# Optimising a Nanobody Against a Cupin-Family Isomerase-like Protein

The target is a mannose-6-phosphate isomerase-like protein of the cupin superfamily, from Actinomycetes; the sequence used may be a single domain of it.

Target sequence: MNTPFLVRGANRERLTLDNRPAGIGASSAGQFVIRADGTATFDRHHHTTWEAWFIAAGFGAVAVGEHTFDVQPGDLVFTPPGVDHDITAVRGGAELRIFWITGETPDGTPPGHLHRDPVDAARHLVPAVPAPIEGAGDVR

The binder is a nanobody, a single antibody domain that meets its target mainly through three loops, CDR1 to CDR3. Its residues are numbered sequentially along the chain shown.

Starting design: QVQLQESGGGLVQPGGSLRLSCAASGSIDSFDELGWYRQPPGKQREWVATITRDGVIDYADSVKGRFAISRDNAKNTVYLQMNDLKPEDTAVYYCNAKEGGVKSWGQGTQVTVSS

Every structure and every outcome in this chapter comes from computation; no binding has been measured in an assay.

In the starting model, CDR3 lies along the target's strand residues T39 to D43. Binder residues G101, K103 and W105 form backbone-to-backbone hydrogen bonds there, K98 and K103 form salt bridges with target D43, and V102 rests against target F32 and I34. CDR1 faces target R12, with F31 against it, while binder E33 pairs with target R123. Binder E99 forms a salt bridge with R12. Framework residue W47 covers target A122 and R123. This design serves as the incumbent for the first comparison.

## 1. F31E

When F31E is put into the binder, affinity for the target is predicted to rise. Position 31 is in CDR1. The phenylalanine lies against target R12; the glutamate forms a salt bridge with it instead. The likely reason is charge, since an acid suits an arginine better than a neutral ring does. The pose also shifts: binder Q1 gains contacts with target F32 and V33, while S30 loses its hydrogen bond to R12. F31E is carried forward as the new incumbent.

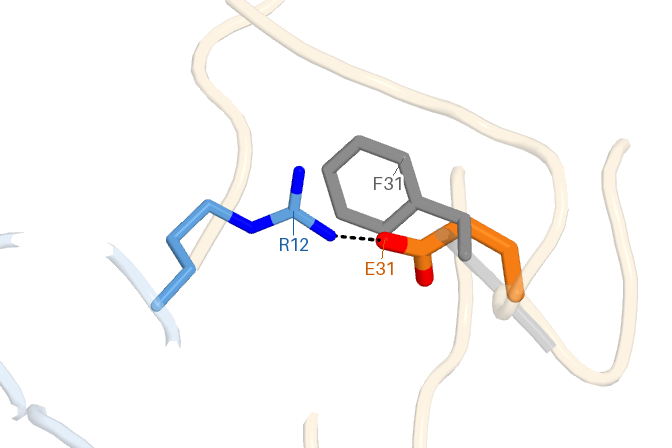
Close-up of F31E with target residue R12; the old side chain is gray, the new one orange and the target blue. Only one of the repeated predictions is pictured each time, with dashes for its possible hydrogen bonds; some don't hold up in repeat predictions, and the text doesn't count them.

## 2. E33N + I57T + K103F

The complex formed by the target and the binder bearing E33N + I57T + K103F is likely much looser than with the incumbent. In the incumbent, E33 in CDR1 lightly touches target R123, H124 and L125, I57 in CDR2 has no lasting contact, and K103 in CDR3 bonds through its backbone to T41 and rests against D43. The model does not place the variant reliably, so its new contacts cannot be read. Losing the negative charge near R123 may contribute, but the three mutations cannot be separated. The incumbent stays.

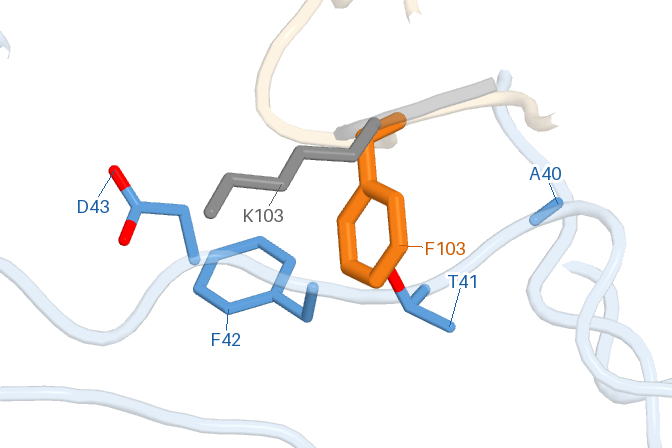
Close-up of K103F, laid onto the earlier design's pose, with target residues A40, T41, F42 and D43.

## 3. E31F + E33S + V56G

The reading of E31F + E33S + V56G is a probable loss in affinity, and a large one. E31F restores the original phenylalanine, exchanging the salt bridge with target R12 for simple contact. S33 touches only L125, and G56, in CDR2, gives up valine's contact with L125. Binder S30 regains its hydrogen bond to R12, but Q1 loses F32 and V33. A plausible reason is that acidic charge and nonpolar surface disappear together, though no single mutation can be blamed. The design is set aside.

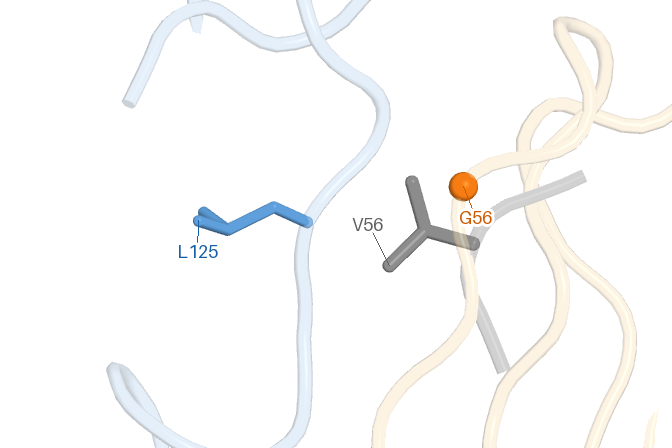
Close-up of V56G with target residue L125.

## 4. E33K + G100D + K103E

In this model, E33K + G100D + K103E appears to leave the binder worse at binding the target. D100, in CDR3, gains a salt bridge with target R14 and contact with target W100. K33, however, retains only a slight touch on A121, and E103 brings a negative charge close to target D43, although it keeps the backbone bond to T41 and gains a hydrogen bond to H124. The repulsion at D43 may outweigh the gains; the combination leaves this open. The incumbent is unchanged.

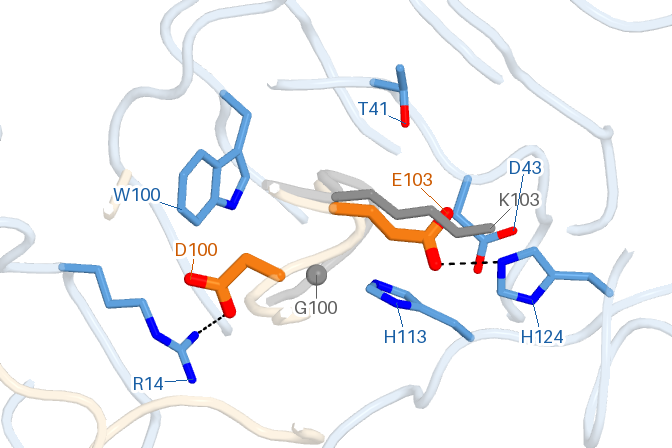
Close-up of K103E and G100D with target residues R14, T41, D43, W100, H113 and H124.

## 5. S30W + T52S + K103F

Owing to S30W + T52S + K103F, the complex is predicted to strengthen. In CDR1, W30 lies against target R12, which S30 only grazed. In CDR2, S52 loses the contact that T52 made with L125. In CDR3, F103 keeps the backbone bond to T41 and the contact with D43, and reaches H124 as well. The larger aromatic surfaces at 30 and 103 may account for the gain, but the mutations are not tested apart. This design becomes the incumbent.

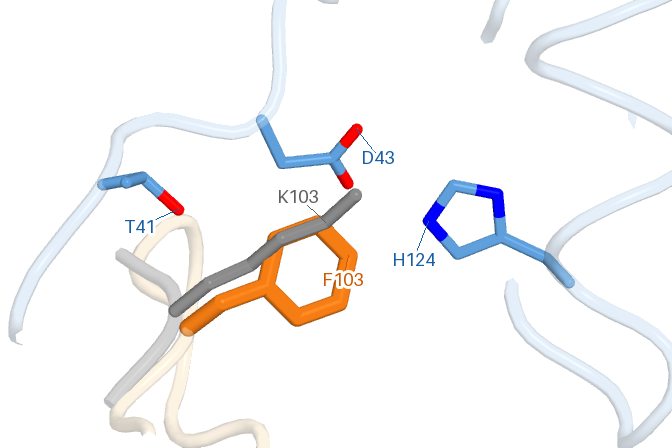
Close-up of K103F with target residues T41, D43 and H124.

## 6. D58V + G100D

D58V + G100D is predicted to improve binding. In CDR2, D58 barely meets target L125, whereas V58 sits against both R123 and L125. In CDR3, G100 makes only slight contact with R14 and H113; D100 forms a salt bridge with R14 and touches target W100. Elsewhere, binder E33 gains a hydrogen bond to H124, and Y37 gains one to R123. The acid opposite R14 is a natural candidate for the benefit, though V58 may share it. Both mutations enter the new incumbent.

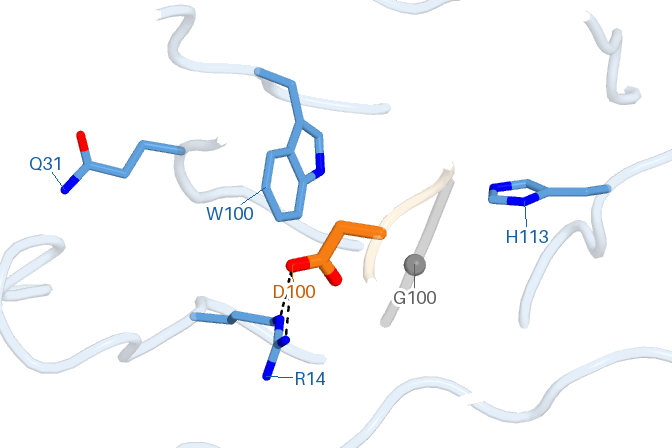
Close-up of G100D with target residues R14, Q31, W100 and H113.

## 7. D32W

When D32W is put into the binder, affinity for the target is predicted to fall. D32, in CDR1, has no lasting target contact. W32 does find one, against R12, but neighbouring E31 loses its salt bridge with that same arginine, and binder Q1 loses V33. The bulky ring probably gains less than the lost charge pairing is worth. The incumbent stays.

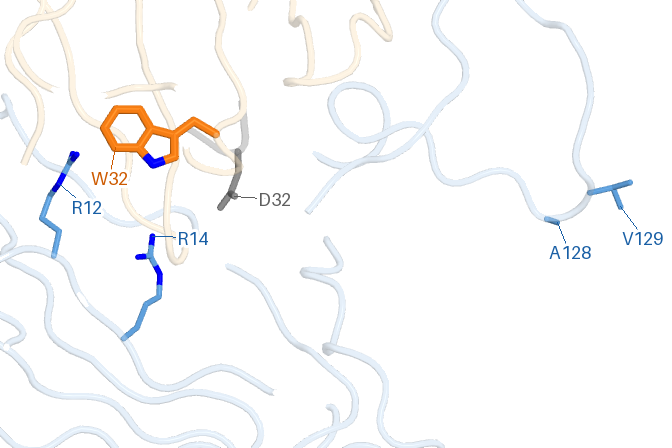
Close-up of D32W with target residues R12, R14, A128 and V129.

## 8. I57L + S104N

The complex formed by the target and the binder bearing I57L + S104N is likely no different from the incumbent's. L57, in CDR2, picks up contact with target A131, and N104, in CDR3, touches A40 as well as T39. Against this, E33 loses contact with H124, V58 with R123 and W105 with T41. Small gains and losses may simply cancel. The design does not replace the incumbent.

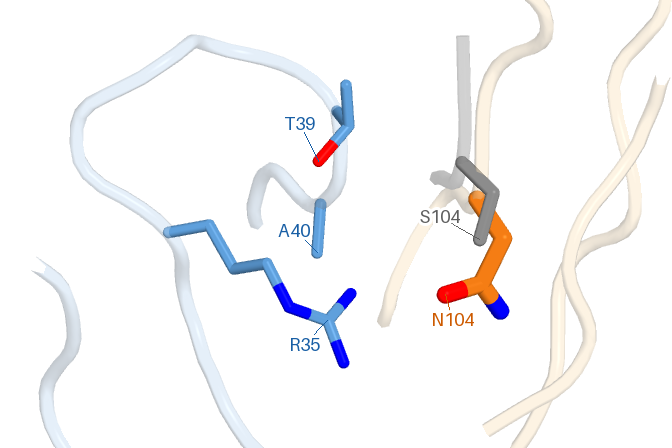
Close-up of S104N with target residues R35, T39 and A40.

## 9. E99D + F103K

The reading of E99D + F103K is a probable loss in affinity, and a large one. Both positions are in CDR3. D99 keeps the salt bridges that E99 makes with target R12 and R14. K103 keeps the backbone bond to T41 and the contact with D43, but sets a positive charge near target R123. Y37 and V58 also lose their contacts with R123. Repulsion around that arginine is a reasonable suspect, though the pair is not separated. The incumbent stands.

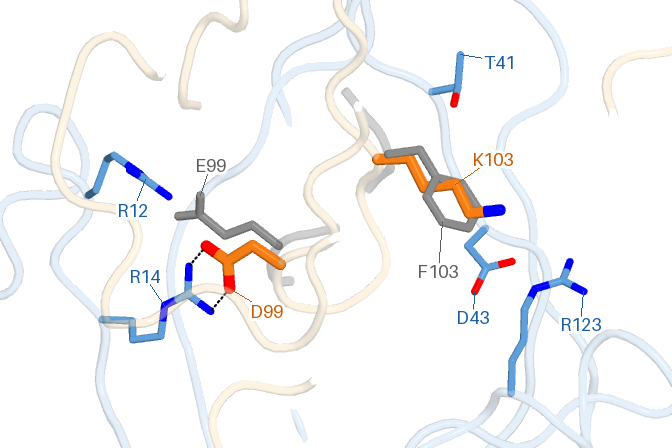
Close-up of F103K and E99D with target residues R12, R14, T41, D43 and R123.

## 10. V58A + E99D + S104R

In this model, V58A + E99D + S104R appears to leave the binder worse at binding the target. A58 is left with a slight touch on A122 in place of valine's contacts with R123 and L125. D99 keeps its salt bridge with R14 but not the one with R12, and R104 still only grazes T39. The smaller side chain at 58 probably leaves less nonpolar contact, but all three mutations may matter. The design is not adopted.

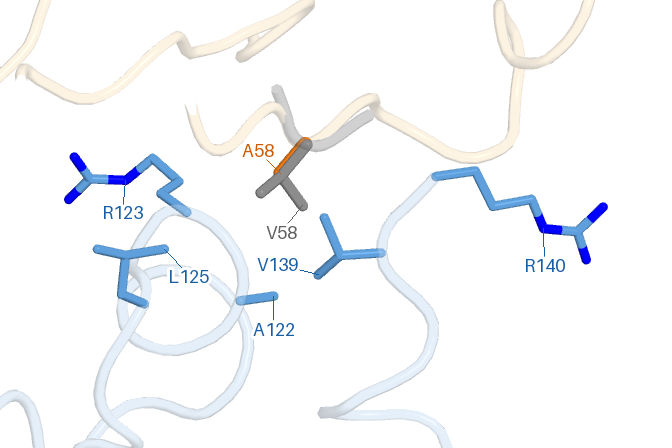
Close-up of V58A with target residues A122, R123, L125, V139 and R140.

## 11. D32Q + F103L

Owing to D32Q + F103L, the complex is predicted to weaken sharply. Neither D32 nor Q32 has a lasting target contact, and L103 keeps phenylalanine's listed contacts with T41 and D43. The losses lie elsewhere: V58 leaves R123, D100 no longer rests against R14, and V102 leaves F42. The contacts at the mutated positions do not explain so large a drop. The incumbent remains.

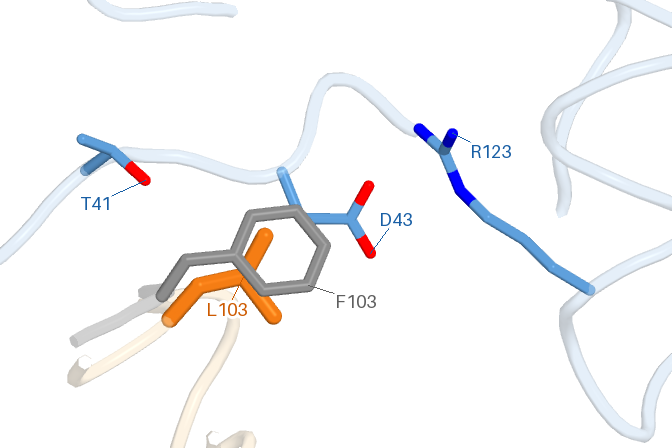
Close-up of F103L with target residues T41, D43 and R123.

## 12. G101R + F103L

G101R + F103L is predicted to impair binding. R101, in CDR3, keeps the backbone bond to target D43 and adds a salt bridge with E51 and contacts with F32, F42 and W100. L103 again retains the contacts with T41 and D43. Meanwhile Q1 loses V33 and V58 loses R123. The new contacts give no clear reason for the decline, a reminder that a longer contact list need not mean a better design. The incumbent is kept.

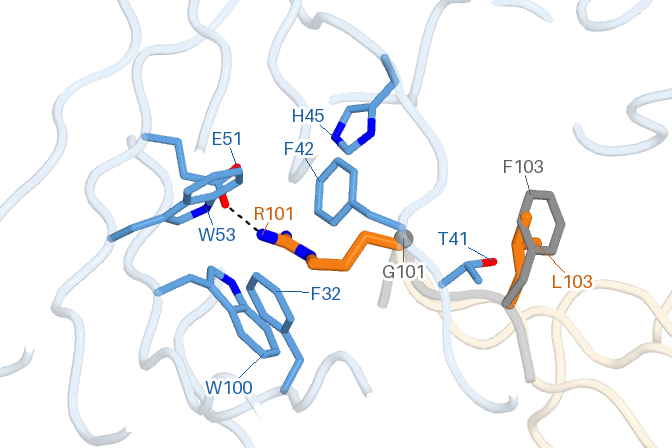
Close-up of G101R and F103L with target residues F32, T41, F42, H45, E51, W53 and W100.

## 13. W30K

When W30K is put into the binder, affinity for the target is predicted to fall sharply. W30 makes slight contact with target R12; K30 has no lasting contact at all. The pose shifts, and Y37 loses its hydrogen bond to R123, D100 its contact with R14 and W105 its contact with T41. A likely reason is charge, because lysine is positive and this part of the target already presents arginines. The incumbent stays.

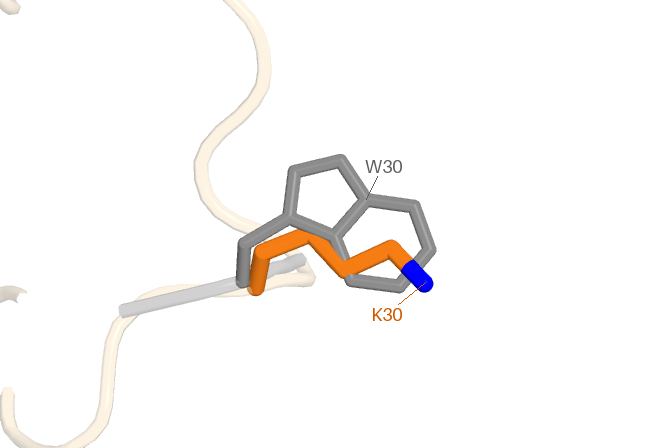
Close-up of W30K, with the old binder laid onto the new pose; no target residue is close enough to be drawn.

## 14. D32T

The complex formed by the target and the binder bearing D32T is likely looser than with the incumbent. T32 grazes target R12, which D32 does not steadily reach. Next to it, E31 exchanges its salt bridge with R12 for one with R14, while Q1 loses its hydrogen bond to V33 and E33 its bond to H124. The loss may come from this rearrangement rather than from threonine's own contact. The design is set aside.

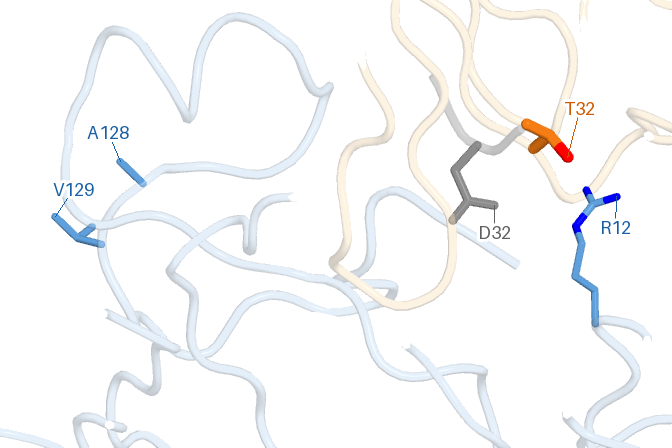
Close-up of D32T with target residues R12, A128 and V129.

## 15. D54N + F103G

The reading of D54N + F103G is a probable loss in affinity, again a large one. Position 54, in CDR2, has no lasting target contact before or after. G103 keeps the backbone bond to T41 but, having no side chain, loses contact with D43; D100 also stops resting against R14. The missing bulk at 103 is the likelier cause, though D54N is not tested alone. The incumbent is unchanged.

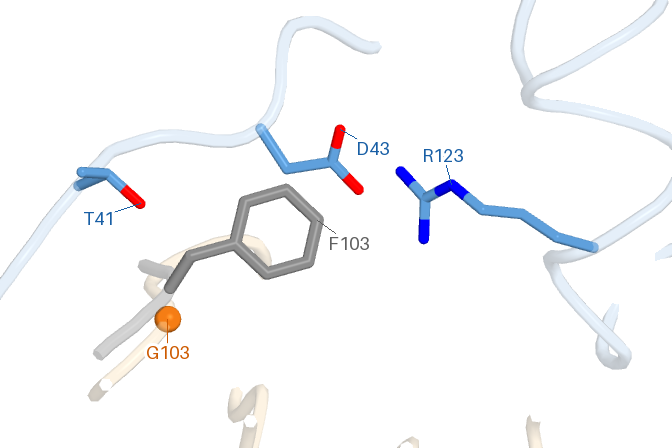
Close-up of F103G with target residues T41, D43 and R123.

## 16. W30F

In this model, W30F appears to leave the binder no better or worse at binding the target. The slight contact between W30 and target R12 disappears with F30, and no other contact changes. The two residues are both aromatic and uncharged, which may be why the exchange is tolerated. The incumbent keeps W30.

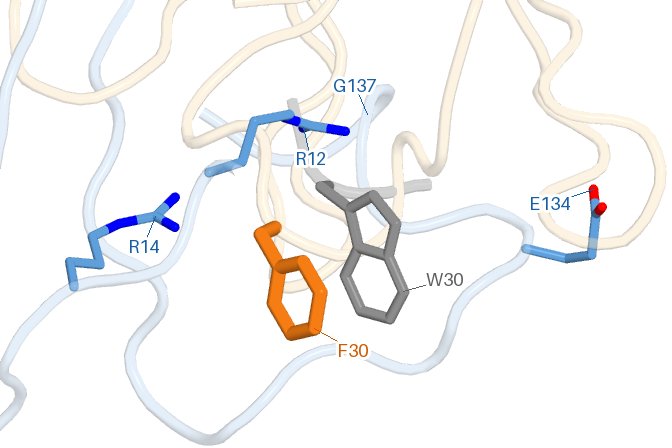
Close-up of W30F with target residues R12, R14, E134 and G137.

## 17. T50E + D100W

Owing to T50E + D100W, the complex is predicted to weaken. E50, in CDR2, extends T50's slight touch on R123 to H124 and L125. Binder W100 rests against target R14, S28 and W100, but cannot form the salt bridge that D100 makes with R14. Losing that charge pairing is a plausible cause, with T50E's share unknown. The design is not adopted.

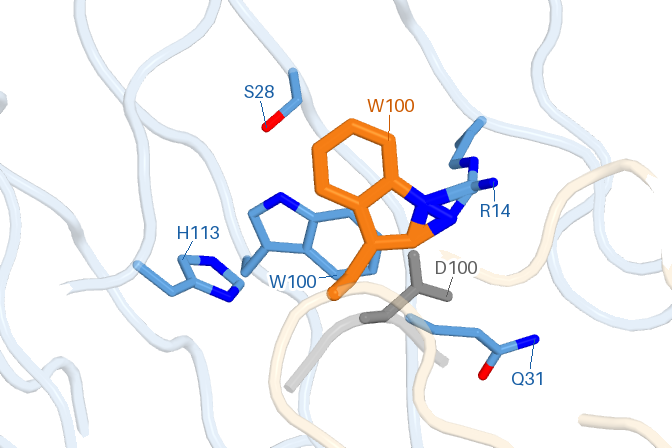
Close-up of D100W with target residues R14, S28, Q31, W100 and H113.

## 18. V102F

V102F is predicted to impair binding. V102, in CDR3, sits among target F32, I34, A40 and F42; F102 keeps only F32. The pose shifts, V58 loses R123 and D100 loses its contact with R14. The larger ring probably fits this nonpolar patch less well than the compact valine. The incumbent stays.

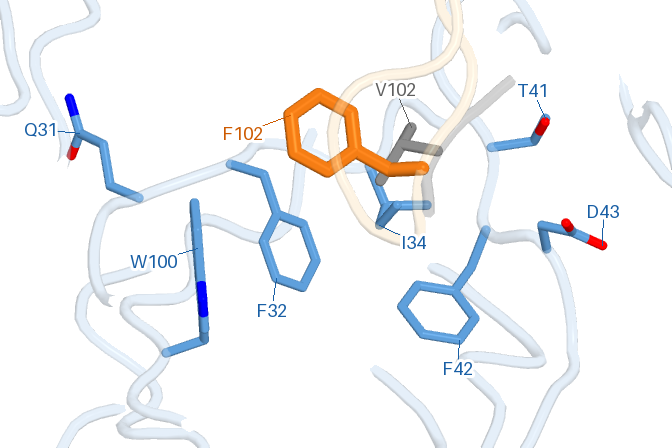
Close-up of V102F with target residues Q31, F32, I34, T41, F42, D43 and W100.

## The overall best design

The best design is the one reached with D58V + G100D. It differs from the start by S30W, F31E, T52S, D58V, G100D and K103F, and is predicted to bind far better, with moderate confidence in its interface.

Final design: QVQLQESGGGLVQPGGSLRLSCAASGSIDWEDELGWYRQPPGKQREWVATISRDGVIVYADSVKGRFAISRDNAKNTVYLQMNDLKPEDTAVYYCNAKEDGVFSWGQGTQVTVSS

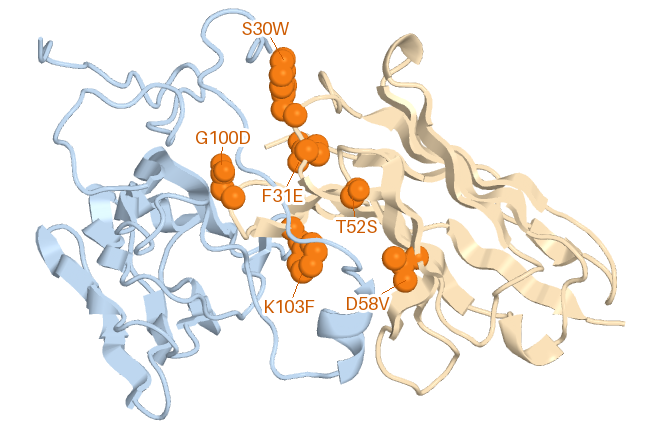
The whole final complex, with the target pale blue, the binder pale orange and the side chains that differ from the start shown as orange spheres.

## What this target wants from a binder

The predictions favor acidic side chains facing the target's arginines. Glutamate at 31, opposite R12, has the clearest support, since F31E helps alone. Aspartate at 100, opposite R14, and glutamate at 33, near R123 and H124, look useful, but the evidence comes from combined mutations. Glutamate at 99 is also best kept, as both designs with aspartate there do worse in company.

Between these charges, the predictions favor compact nonpolar contact. Valine at 102 suits the patch around F32, I34, A40 and F42, and phenylalanine alone is worse. Valine at 58 is supported less directly, by one favorable and one unfavorable combination. At 103, phenylalanine appears in both a successful and a failed combination, while lysine, leucine and glycine all accompany losses after it is adopted. At 30, tryptophan and phenylalanine are predicted to be equivalent.

What to avoid is lysine at 30 and, more tentatively, added positive charge near R123 or negative charge near D43. Aspartate at 32 is best left alone: every replacement tried accompanies a predicted loss, although it makes no lasting contact that would explain why.